Engineer: The target is the glycine cleavage system H protein from an unclassified gammaproteobacterium, possibly just one domain of it: MRTLYYTEEHEWVAVDGEKATIGVTDFAQQQLGDIVFIDLPEIGEQLTNDQEAAVIESVKAAGEIKSPIEGEVIAINEMLAETPETINKDPMGDGWCFILRIKDYGEIANLLDEASYKALIQD

The starting binder is a nanobody: EVQLVESGGGVVQPGGSLRLSCVASRISLSTGVPAWYRQTPGNQRDWLATILPKGDLFYADSVKGRFTVSRDNAKNTVYLQMNSLRPEDTALYYCRDDLNDYWGQGTLVTVSS

Here is the predicted structure of the unmutated complex.
């Protein structure tokens, strides 16, 4: 069972057991516009909380995806190299970016739940 | 000083049940992130389950459906209900507050026919 959390920087985090899947929210992809490129982390890389993990580029802007929790990168969505627009089309599904093996569940307590995130983006 | 004290371990037959307790002093488990781990000789501690302050529950695949975490904030206690125990569940079981990095001393569970 996956449980969804969010950051104020518009990343989503889906926690399922020992794994966390990371991507950008629907709000984020709307703000970025048409995505043309993403530079994903390396499998095996050890990320810390708030560390830049990926670079995402659209026709309008460049941005970064920061890791919301400490963990080891165990998978990346390699198809985004060929079809980065999947992030626009299905940001919370097929547009996932990378998967971490979770090192510290305590950090999840600091993430936003869905209600808190919805309140944040309605301003 | 902060203490986490586990209890409830013992010897049980395969298929049996045990309930472990973890009582905290000098910290509040209601605002922490209590978790259960276990360790077999020669191996690293394996994460089993976590309960977040808002009540979200996470379980390792190896125990999902058999183990349940609950908490009693009035008693500053977290529980691990272990059902359908198997010989591979034999281990030293630890309570930890994942947010504040405090560990208990462990309670031994032996599942043996």

With each chain numbered sequentially, rather than by an antibody scheme, how does it sit?

Analyst: The structures and outcomes here are all model predictions, with no experimental test behind them. The binder leans mainly on CDR2. Its Phe58 lies against target Thr3, Tyr5, Val15 and Tyr105, and its Leu52 against target Tyr5 and Ile108. Binder Asp56 hydrogen-bonds to that same Tyr5, while binder Lys54 forms a salt bridge with target Asp113. From the framework, Trp47 covers target Gly17, Glu18 and Tyr105, and Lys64 pairs with target Asp16. This design is the reference until a variant beats it, and edits are always to the current reference binder.

Engineer: What comes of glutamate in place of Asp98, with asparagine in place of Leu99?

Analyst: The variant outperforms the start in silico and becomes the reference. In CDR3, position 98 still holds a negative charge near target Asp104, and position 99 still only grazes target Gly106. The contacts do not explain the gain, and neither edit can be credited alone.

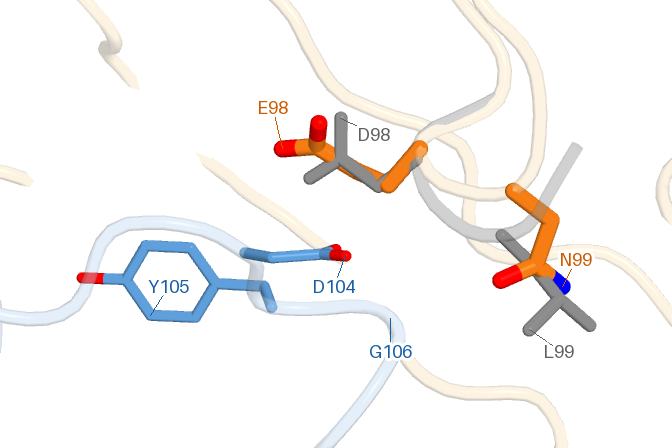
Glutamate in place of Asp98 and asparagine in place of Leu99 near target Asp104 and Gly106, with old side chains gray, new ones orange and target residues blue. Only one of the repeated predictions is pictured each time, with dashes for its possible hydrogen bonds; some don't hold up in repeat predictions, and the text doesn't count them.

Engineer: And isoleucine in place of Phe58?

Analyst: That is expected to be a much weaker binder. The phenyl ring rests on target Tyr5, Val15 and Tyr105, whereas the isoleucine variant cannot be placed reliably. A branched side chain may be a poor substitute for a flat ring among these tyrosines.

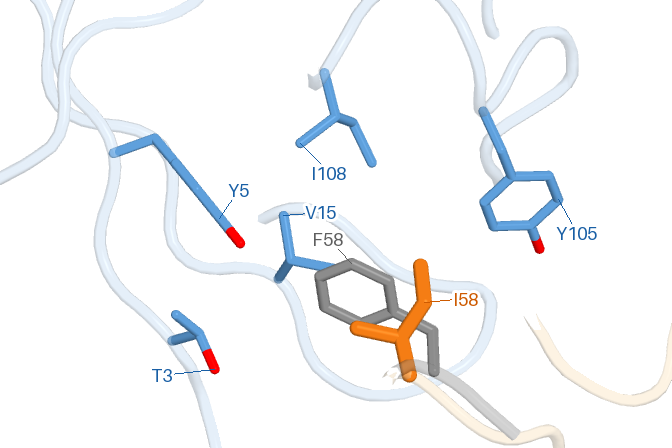
Isoleucine in place of Phe58, with target Tyr5, Val15 and Tyr105.

Engineer: How about arginine in place of Glu98 and glutamate in place of Asn99?

Analyst: Together they underperform in silico. Arginine turns the like-charge pairing with target Asp104 into a salt bridge and contacts target Gly106. However, Glu99 finds no lasting partner, and binder Leu52 loses target Tyr5. That loss may outweigh the better charge match.

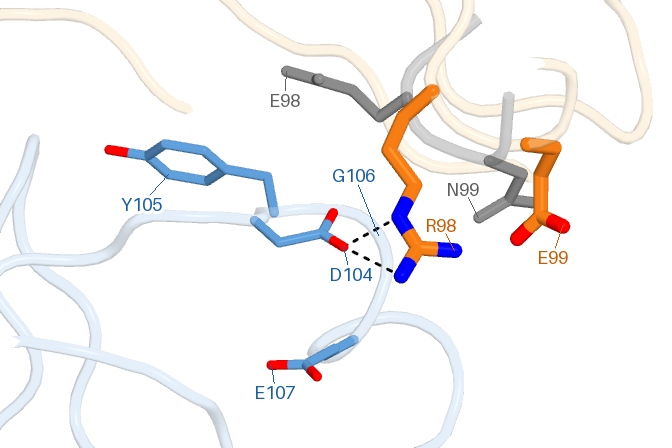
Arginine in place of Glu98 and glutamate in place of Asn99, near target Asp104 and Gly106.

Engineer: What does phenylalanine in place of Leu52 do?

Analyst: A weaker binder is expected. The ring keeps leucine's contacts with target Tyr5, Ile108 and Ala109 and adds Tyr105. But binder Val33 loses target Gly106, and binder Pro53 loses target Ala109, suggesting that the extra bulk lifts its neighbors away.

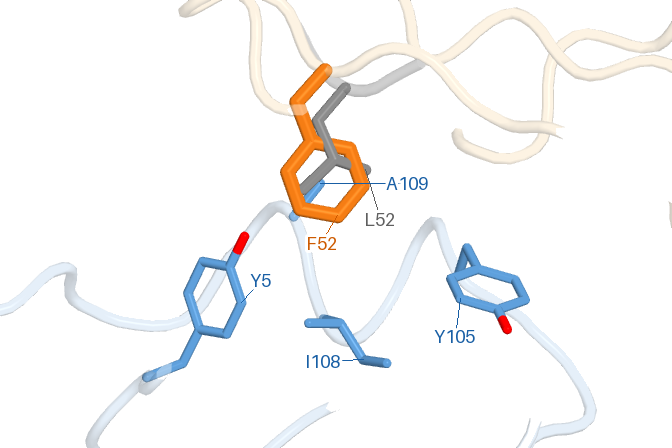
Phenylalanine in place of Leu52, with target Tyr5, Tyr105, Ile108 and Ala109.

Engineer: And histidine in place of Phe58?

Analyst: It outperforms the reference by a wide margin in silico and is carried forward. Histidine keeps a ring against target Tyr5 and Val15, gives up Tyr105, and adds a hydrogen bond to Tyr5. Binder Asp61 gains a backbone hydrogen bond with target Glu18, although its charge now sits near that residue and target Asp16. Binder Val33 and Thr50 lose contact with target Gly106 and Tyr105, respectively. A compact polar ring plausibly suits tyrosine, which offers both an aromatic face and a hydroxyl.

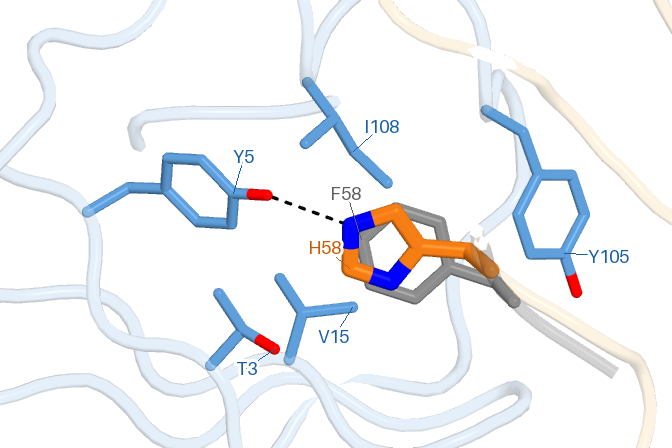
Histidine in place of Phe58, with target Tyr5, Val15 and Tyr105.

Engineer: What about tryptophan in place of Val33 plus lysine in place of His58?

Analyst: This variant underperforms badly in silico. In the reference, Val33 in CDR1 meets target Ala109, and His58 bonds to target Tyr5. With a bulky ring and a flexible charged chain there, no dependable complex emerges, and either edit could be responsible.

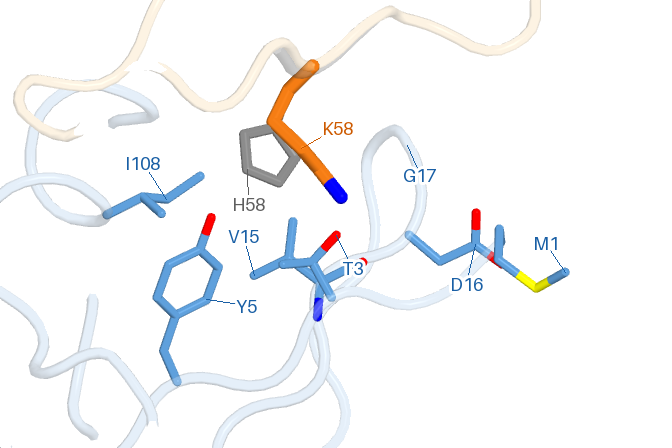
Lysine in place of His58, laid onto the earlier design's pose, near target Tyr5, Val15 and Asp16.

Engineer: How does asparagine in place of His58 fare?

Analyst: It is expected to bind far more weakly. Asparagine leaves target Tyr5 and Val15 to lie against Gly17 and hydrogen-bond to its backbone. Binder Pro53 and Asp56 pick up contacts, but binder Leu52 loses target Tyr5, Ile108 and Ala109. Polarity without a ring seems insufficient to hold CDR2 in its original arrangement.

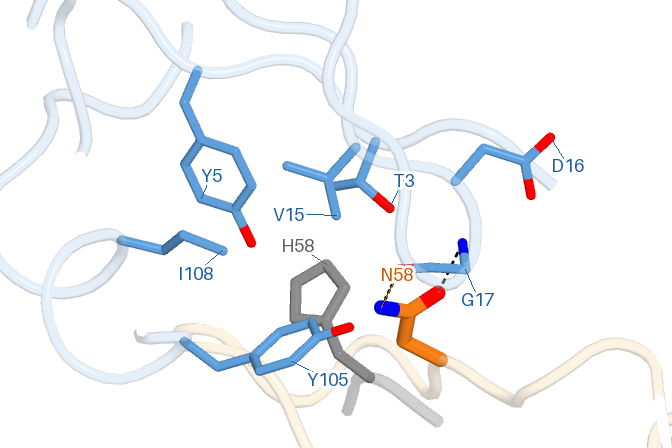
Asparagine in place of His58, with target Tyr5, Val15 and Gly17.

Engineer: And tyrosine in place of Val33, with histidine in place of Pro53?

Analyst: In silico, the pair falls far below the reference. Valine rests against target Ala109 and proline just brushes it, while the variant has no reliable placement. There may be too little room for larger rings beside that helix.

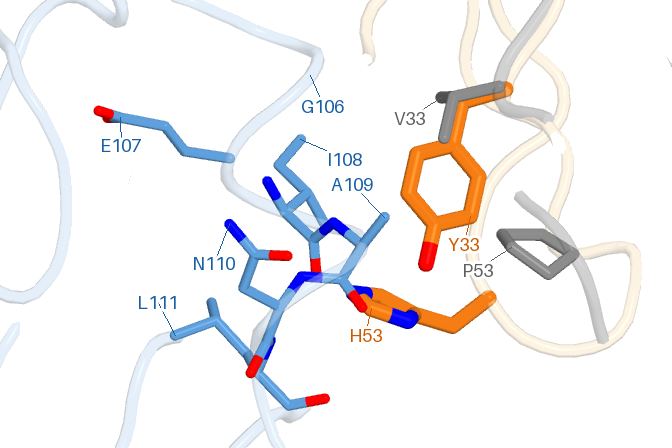
Tyrosine in place of Val33 and histidine in place of Pro53, laid onto the earlier design's pose, near target Gly106 and Ala109.

Engineer: What happens with leucine in place of Tyr59?

Analyst: It is expected to be a stronger binder, so it becomes the reference. Either side chain at this CDR2 position only skims target Gly17, but the binder's neighboring His58 now reaches target Ile108. The benefit may therefore be indirect, through how the histidine settles.

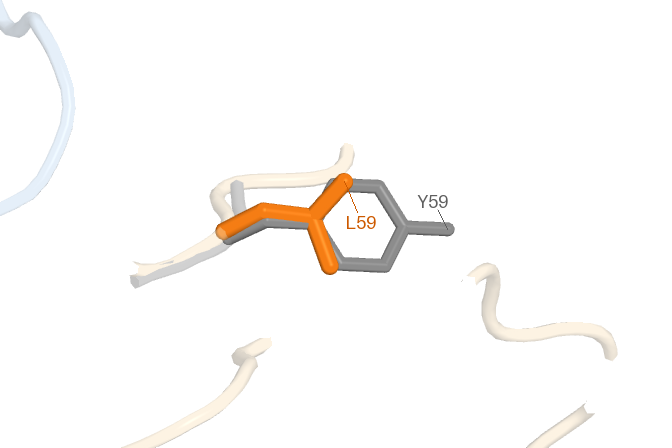
Leucine in place of Tyr59, with no target residue close enough to be drawn.

Engineer: And histidine in place of Val33?

Analyst: That underperforms heavily in silico. Valine makes only glancing contact with target Gly106 and Ala109, yet histidine leaves the binding arrangement uncertain. A position can apparently contribute little contact and still need to stay small.

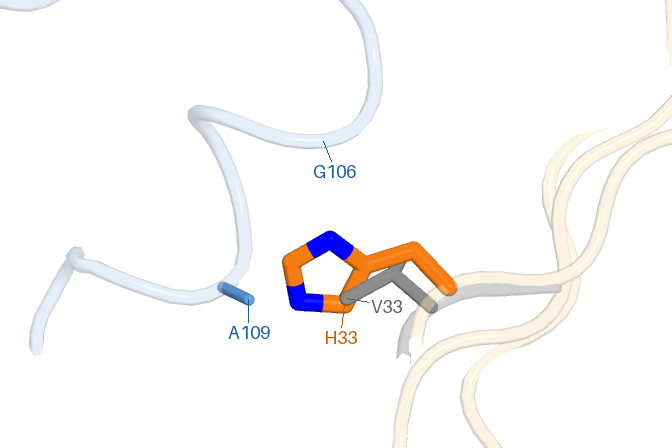
Histidine in place of Val33, with target Gly106 and Ala109.

Engineer: What about arginine in place of Lys54?

Analyst: Predicted binding is essentially unchanged, and the reference keeps lysine. Arginine trades the salt bridge with target Asp113 for packing against it and a hydrogen bond to the backbone of target Leu111. The exchange appears roughly even.

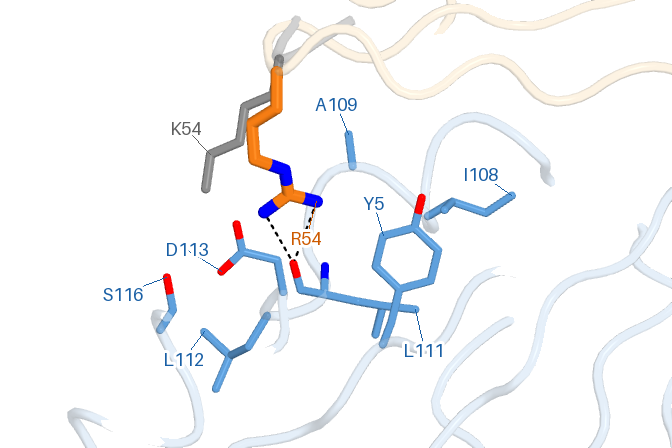
Arginine in place of Lys54, with target Leu111 and Asp113.

Engineer: How do arginine in place of Leu52 and tryptophan in place of Leu59 work out?

Analyst: A much weaker binder is expected. Arginine retains target Tyr5, Ile108 and Ala109 and adds a hydrogen bond to the Leu111 backbone, while tryptophan, like leucine, hardly reaches target Gly17. Further contacts appear elsewhere, so the contacts do not explain the drop. Putting a charge on a nonpolar patch could be costly, but that edit is not isolated.

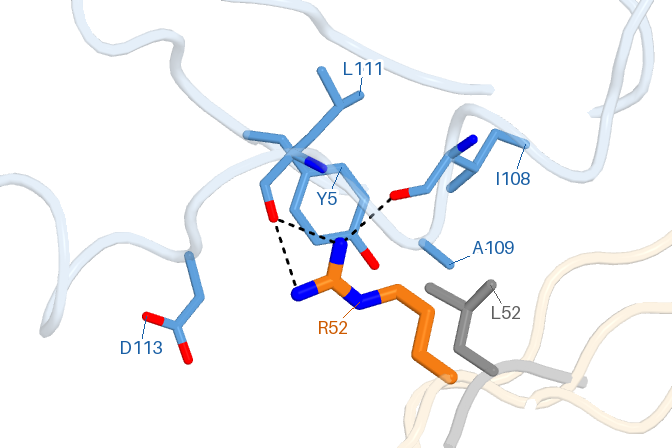
Arginine in place of Leu52, with target Tyr5, Ile108, Ala109 and Leu111.

Engineer: And tryptophan in place of Val33 by itself?

Analyst: It greatly underperforms in silico. Where valine skims the target helix, tryptophan presses against target Tyr5, Ile108 and Ala109, and the binder shifts. Binder Leu52 loses target Ile108 and Ala109, and binder Lys54 loses its salt bridge with target Asp113. The large ring seems to compete with CDR2 for the same surface.

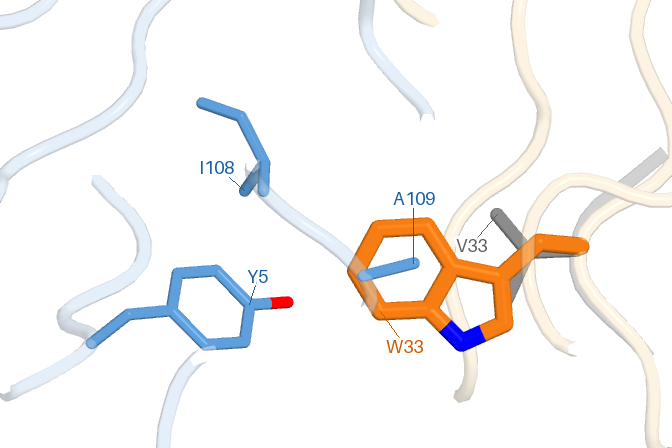
Tryptophan in place of Val33, with the old binder laid onto the new pose, near target Tyr5, Ile108 and Ala109.

Engineer: What of arginine in place of Pro53, with phenylalanine in place of His58?

Analyst: Expected binding is far weaker. The reference has proline lightly touching target Ala109 and histidine bonded to target Tyr5; the variant yields no trustworthy structure of the complex. Phenylalanine cannot make that hydrogen bond, and removing proline may loosen the loop, though their shares are unknown.

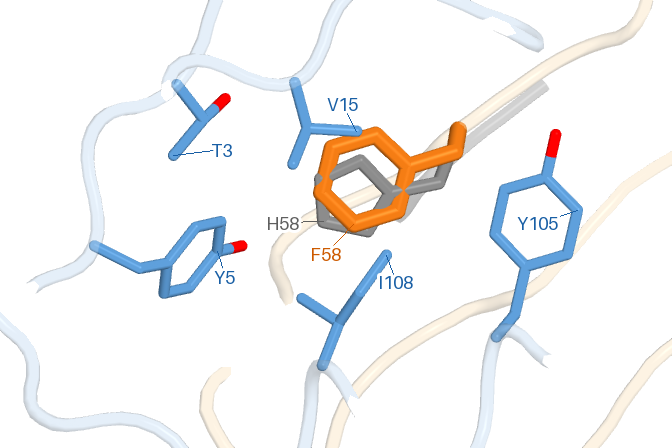
Phenylalanine in place of His58, with target Tyr5, Val15 and Ile108.

Engineer: And aspartate in place of Ser28, with phenylalanine in place of His58?

Analyst: This pair underperforms by a large margin in silico. Position 28 in CDR1 has no stable target contact before or after. Phenylalanine keeps target Tyr5, Val15 and Ile108 and adds Tyr105, but the hydrogen bond to Tyr5 is gone. That fits histidine's earlier advantage, although an effect of Asp28 cannot be excluded.

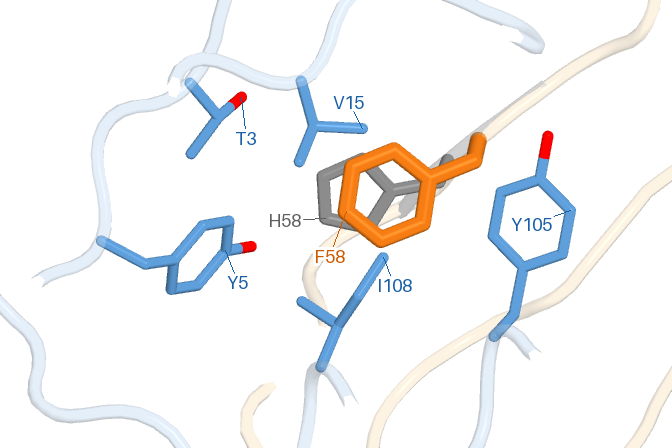
Phenylalanine in place of His58, with target Tyr5, Val15, Tyr105 and Ile108.

Engineer: How about valine in place of His58 and threonine in place of Glu98?

Analyst: The result is expected to be a far weaker binder. In the reference, histidine engages target Tyr5, Val15 and Ile108, and glutamate rests on target Gly106. The variant has no well-defined placement. Losing the ring is a plausible cause, but the edits are not separated.

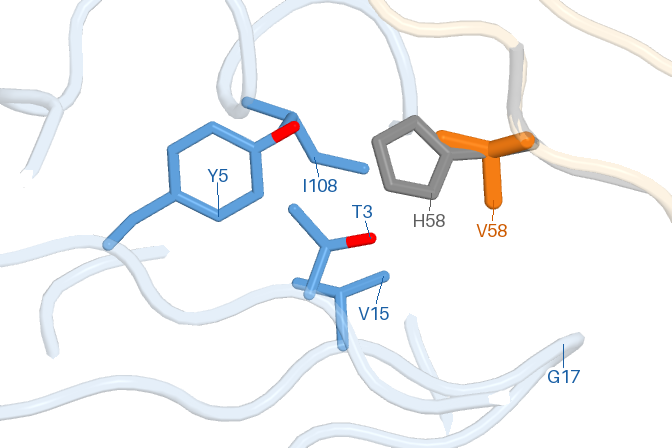
Valine in place of His58, laid onto the earlier design's pose, near target Tyr5, Val15 and Ile108.

Engineer: What follows from leucine in place of Pro53 and tryptophan in place of Asp56?

Analyst: They underperform severely in silico. Proline's contact with target Ala109 is slight, whereas aspartate hydrogen-bonds to target Tyr5. No convincing complex is predicted with the replacements, perhaps because the loop gains bulk while losing a small hydrogen-bond acceptor.

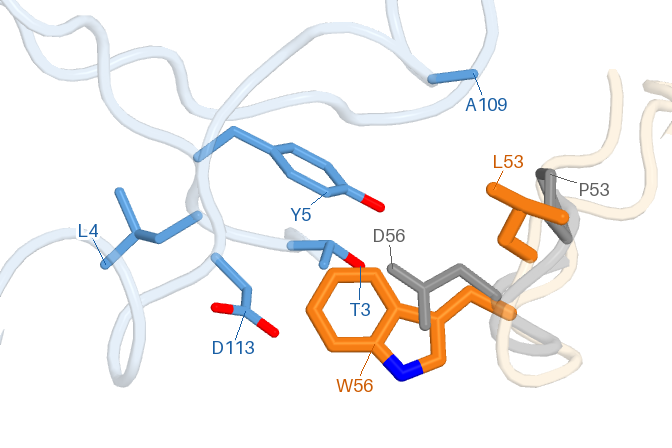
Leucine in place of Pro53 and tryptophan in place of Asp56, laid onto the earlier design's pose, near target Tyr5 and Ala109.

Engineer: And isoleucine in place of Leu52?

Analyst: It comes out about level in silico, so leucine stays. Both contact target Tyr5, Ile108 and Ala109, suggesting that size and nonpolar character matter more here than where the chain branches.

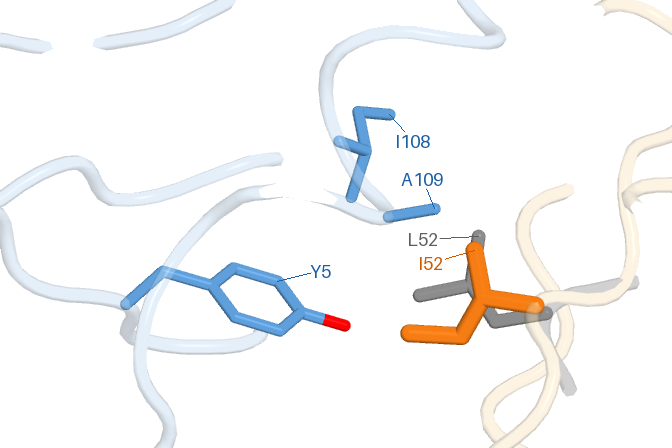
Isoleucine in place of Leu52, with target Tyr5, Ile108 and Ala109.

Engineer: What does tyrosine in place of His58 give?

Analyst: It is expected to be a much weaker binder. Histidine's hydrogen bond and packing around target Tyr5 give way to an uncertain placement. Tyrosine is also a polar ring, but it is longer and probably puts its hydroxyl beyond the useful spot.

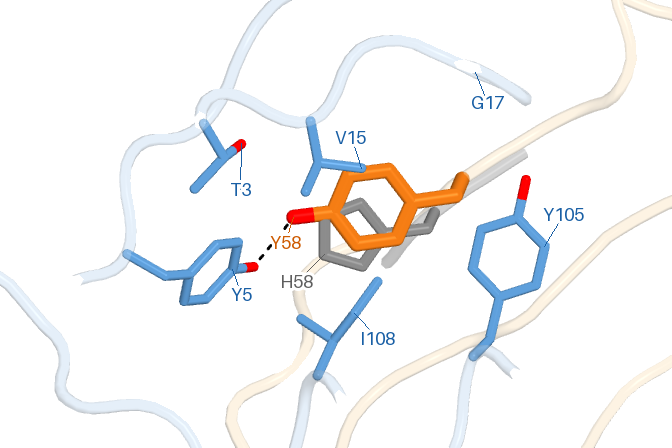
Tyrosine in place of His58, with target Tyr5, Val15 and Ile108.

Engineer: Which design is best overall?

Analyst: The one with histidine in place of Phe58, leucine in place of Tyr59, glutamate in place of Asp98 and asparagine in place of Leu99. It far outperforms the start in silico, and its interface is predicted with confidence.

Its sequence is: EVQLVESGGGVVQPGGSLRLSCVASRISLSTGVPAWYRQTPGNQRDWLATILPKGDLHLADSVKGRFTVSRDNAKNTVYLQMNSLRPEDTALYYCRDENNDYWGQGTLVTVSS

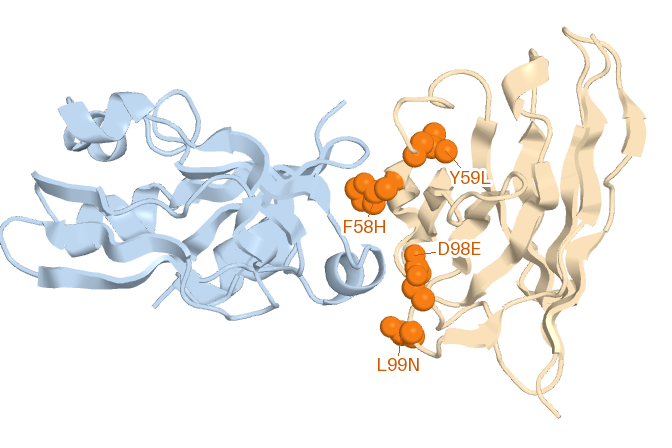
The whole final complex, with the target pale blue, the binder pale orange and side chains that differ from the start as orange spheres.

Engineer: So what does this target want from a binder?

Analyst: The predictions favor a CDR2 built around target Tyr5. That means histidine at binder position 58 for packing and a hydrogen bond, Asp56 bonding to the same tyrosine, and leucine or isoleucine at 52 against target Tyr5, Ile108 and Ala109. Lysine or arginine serves at 54 beside target Asp113, and leucine at 59 seems to help indirectly. Framework Trp47 and Lys64 supply packing and a salt bridge, though neither is varied. In CDR3, Glu98 and Asn99 are supported only as a pair.

The predictions disfavor large rings at binder position 33, phenylalanine at 52, and every alternative to histidine tried at 58. Arginine at 52 and replacements of Pro53 or Asp56 also look risky, though they appear only in combined edits. Above all, an added contact seems a poor trade when it displaces CDR2 from target Tyr5 and the adjoining helix.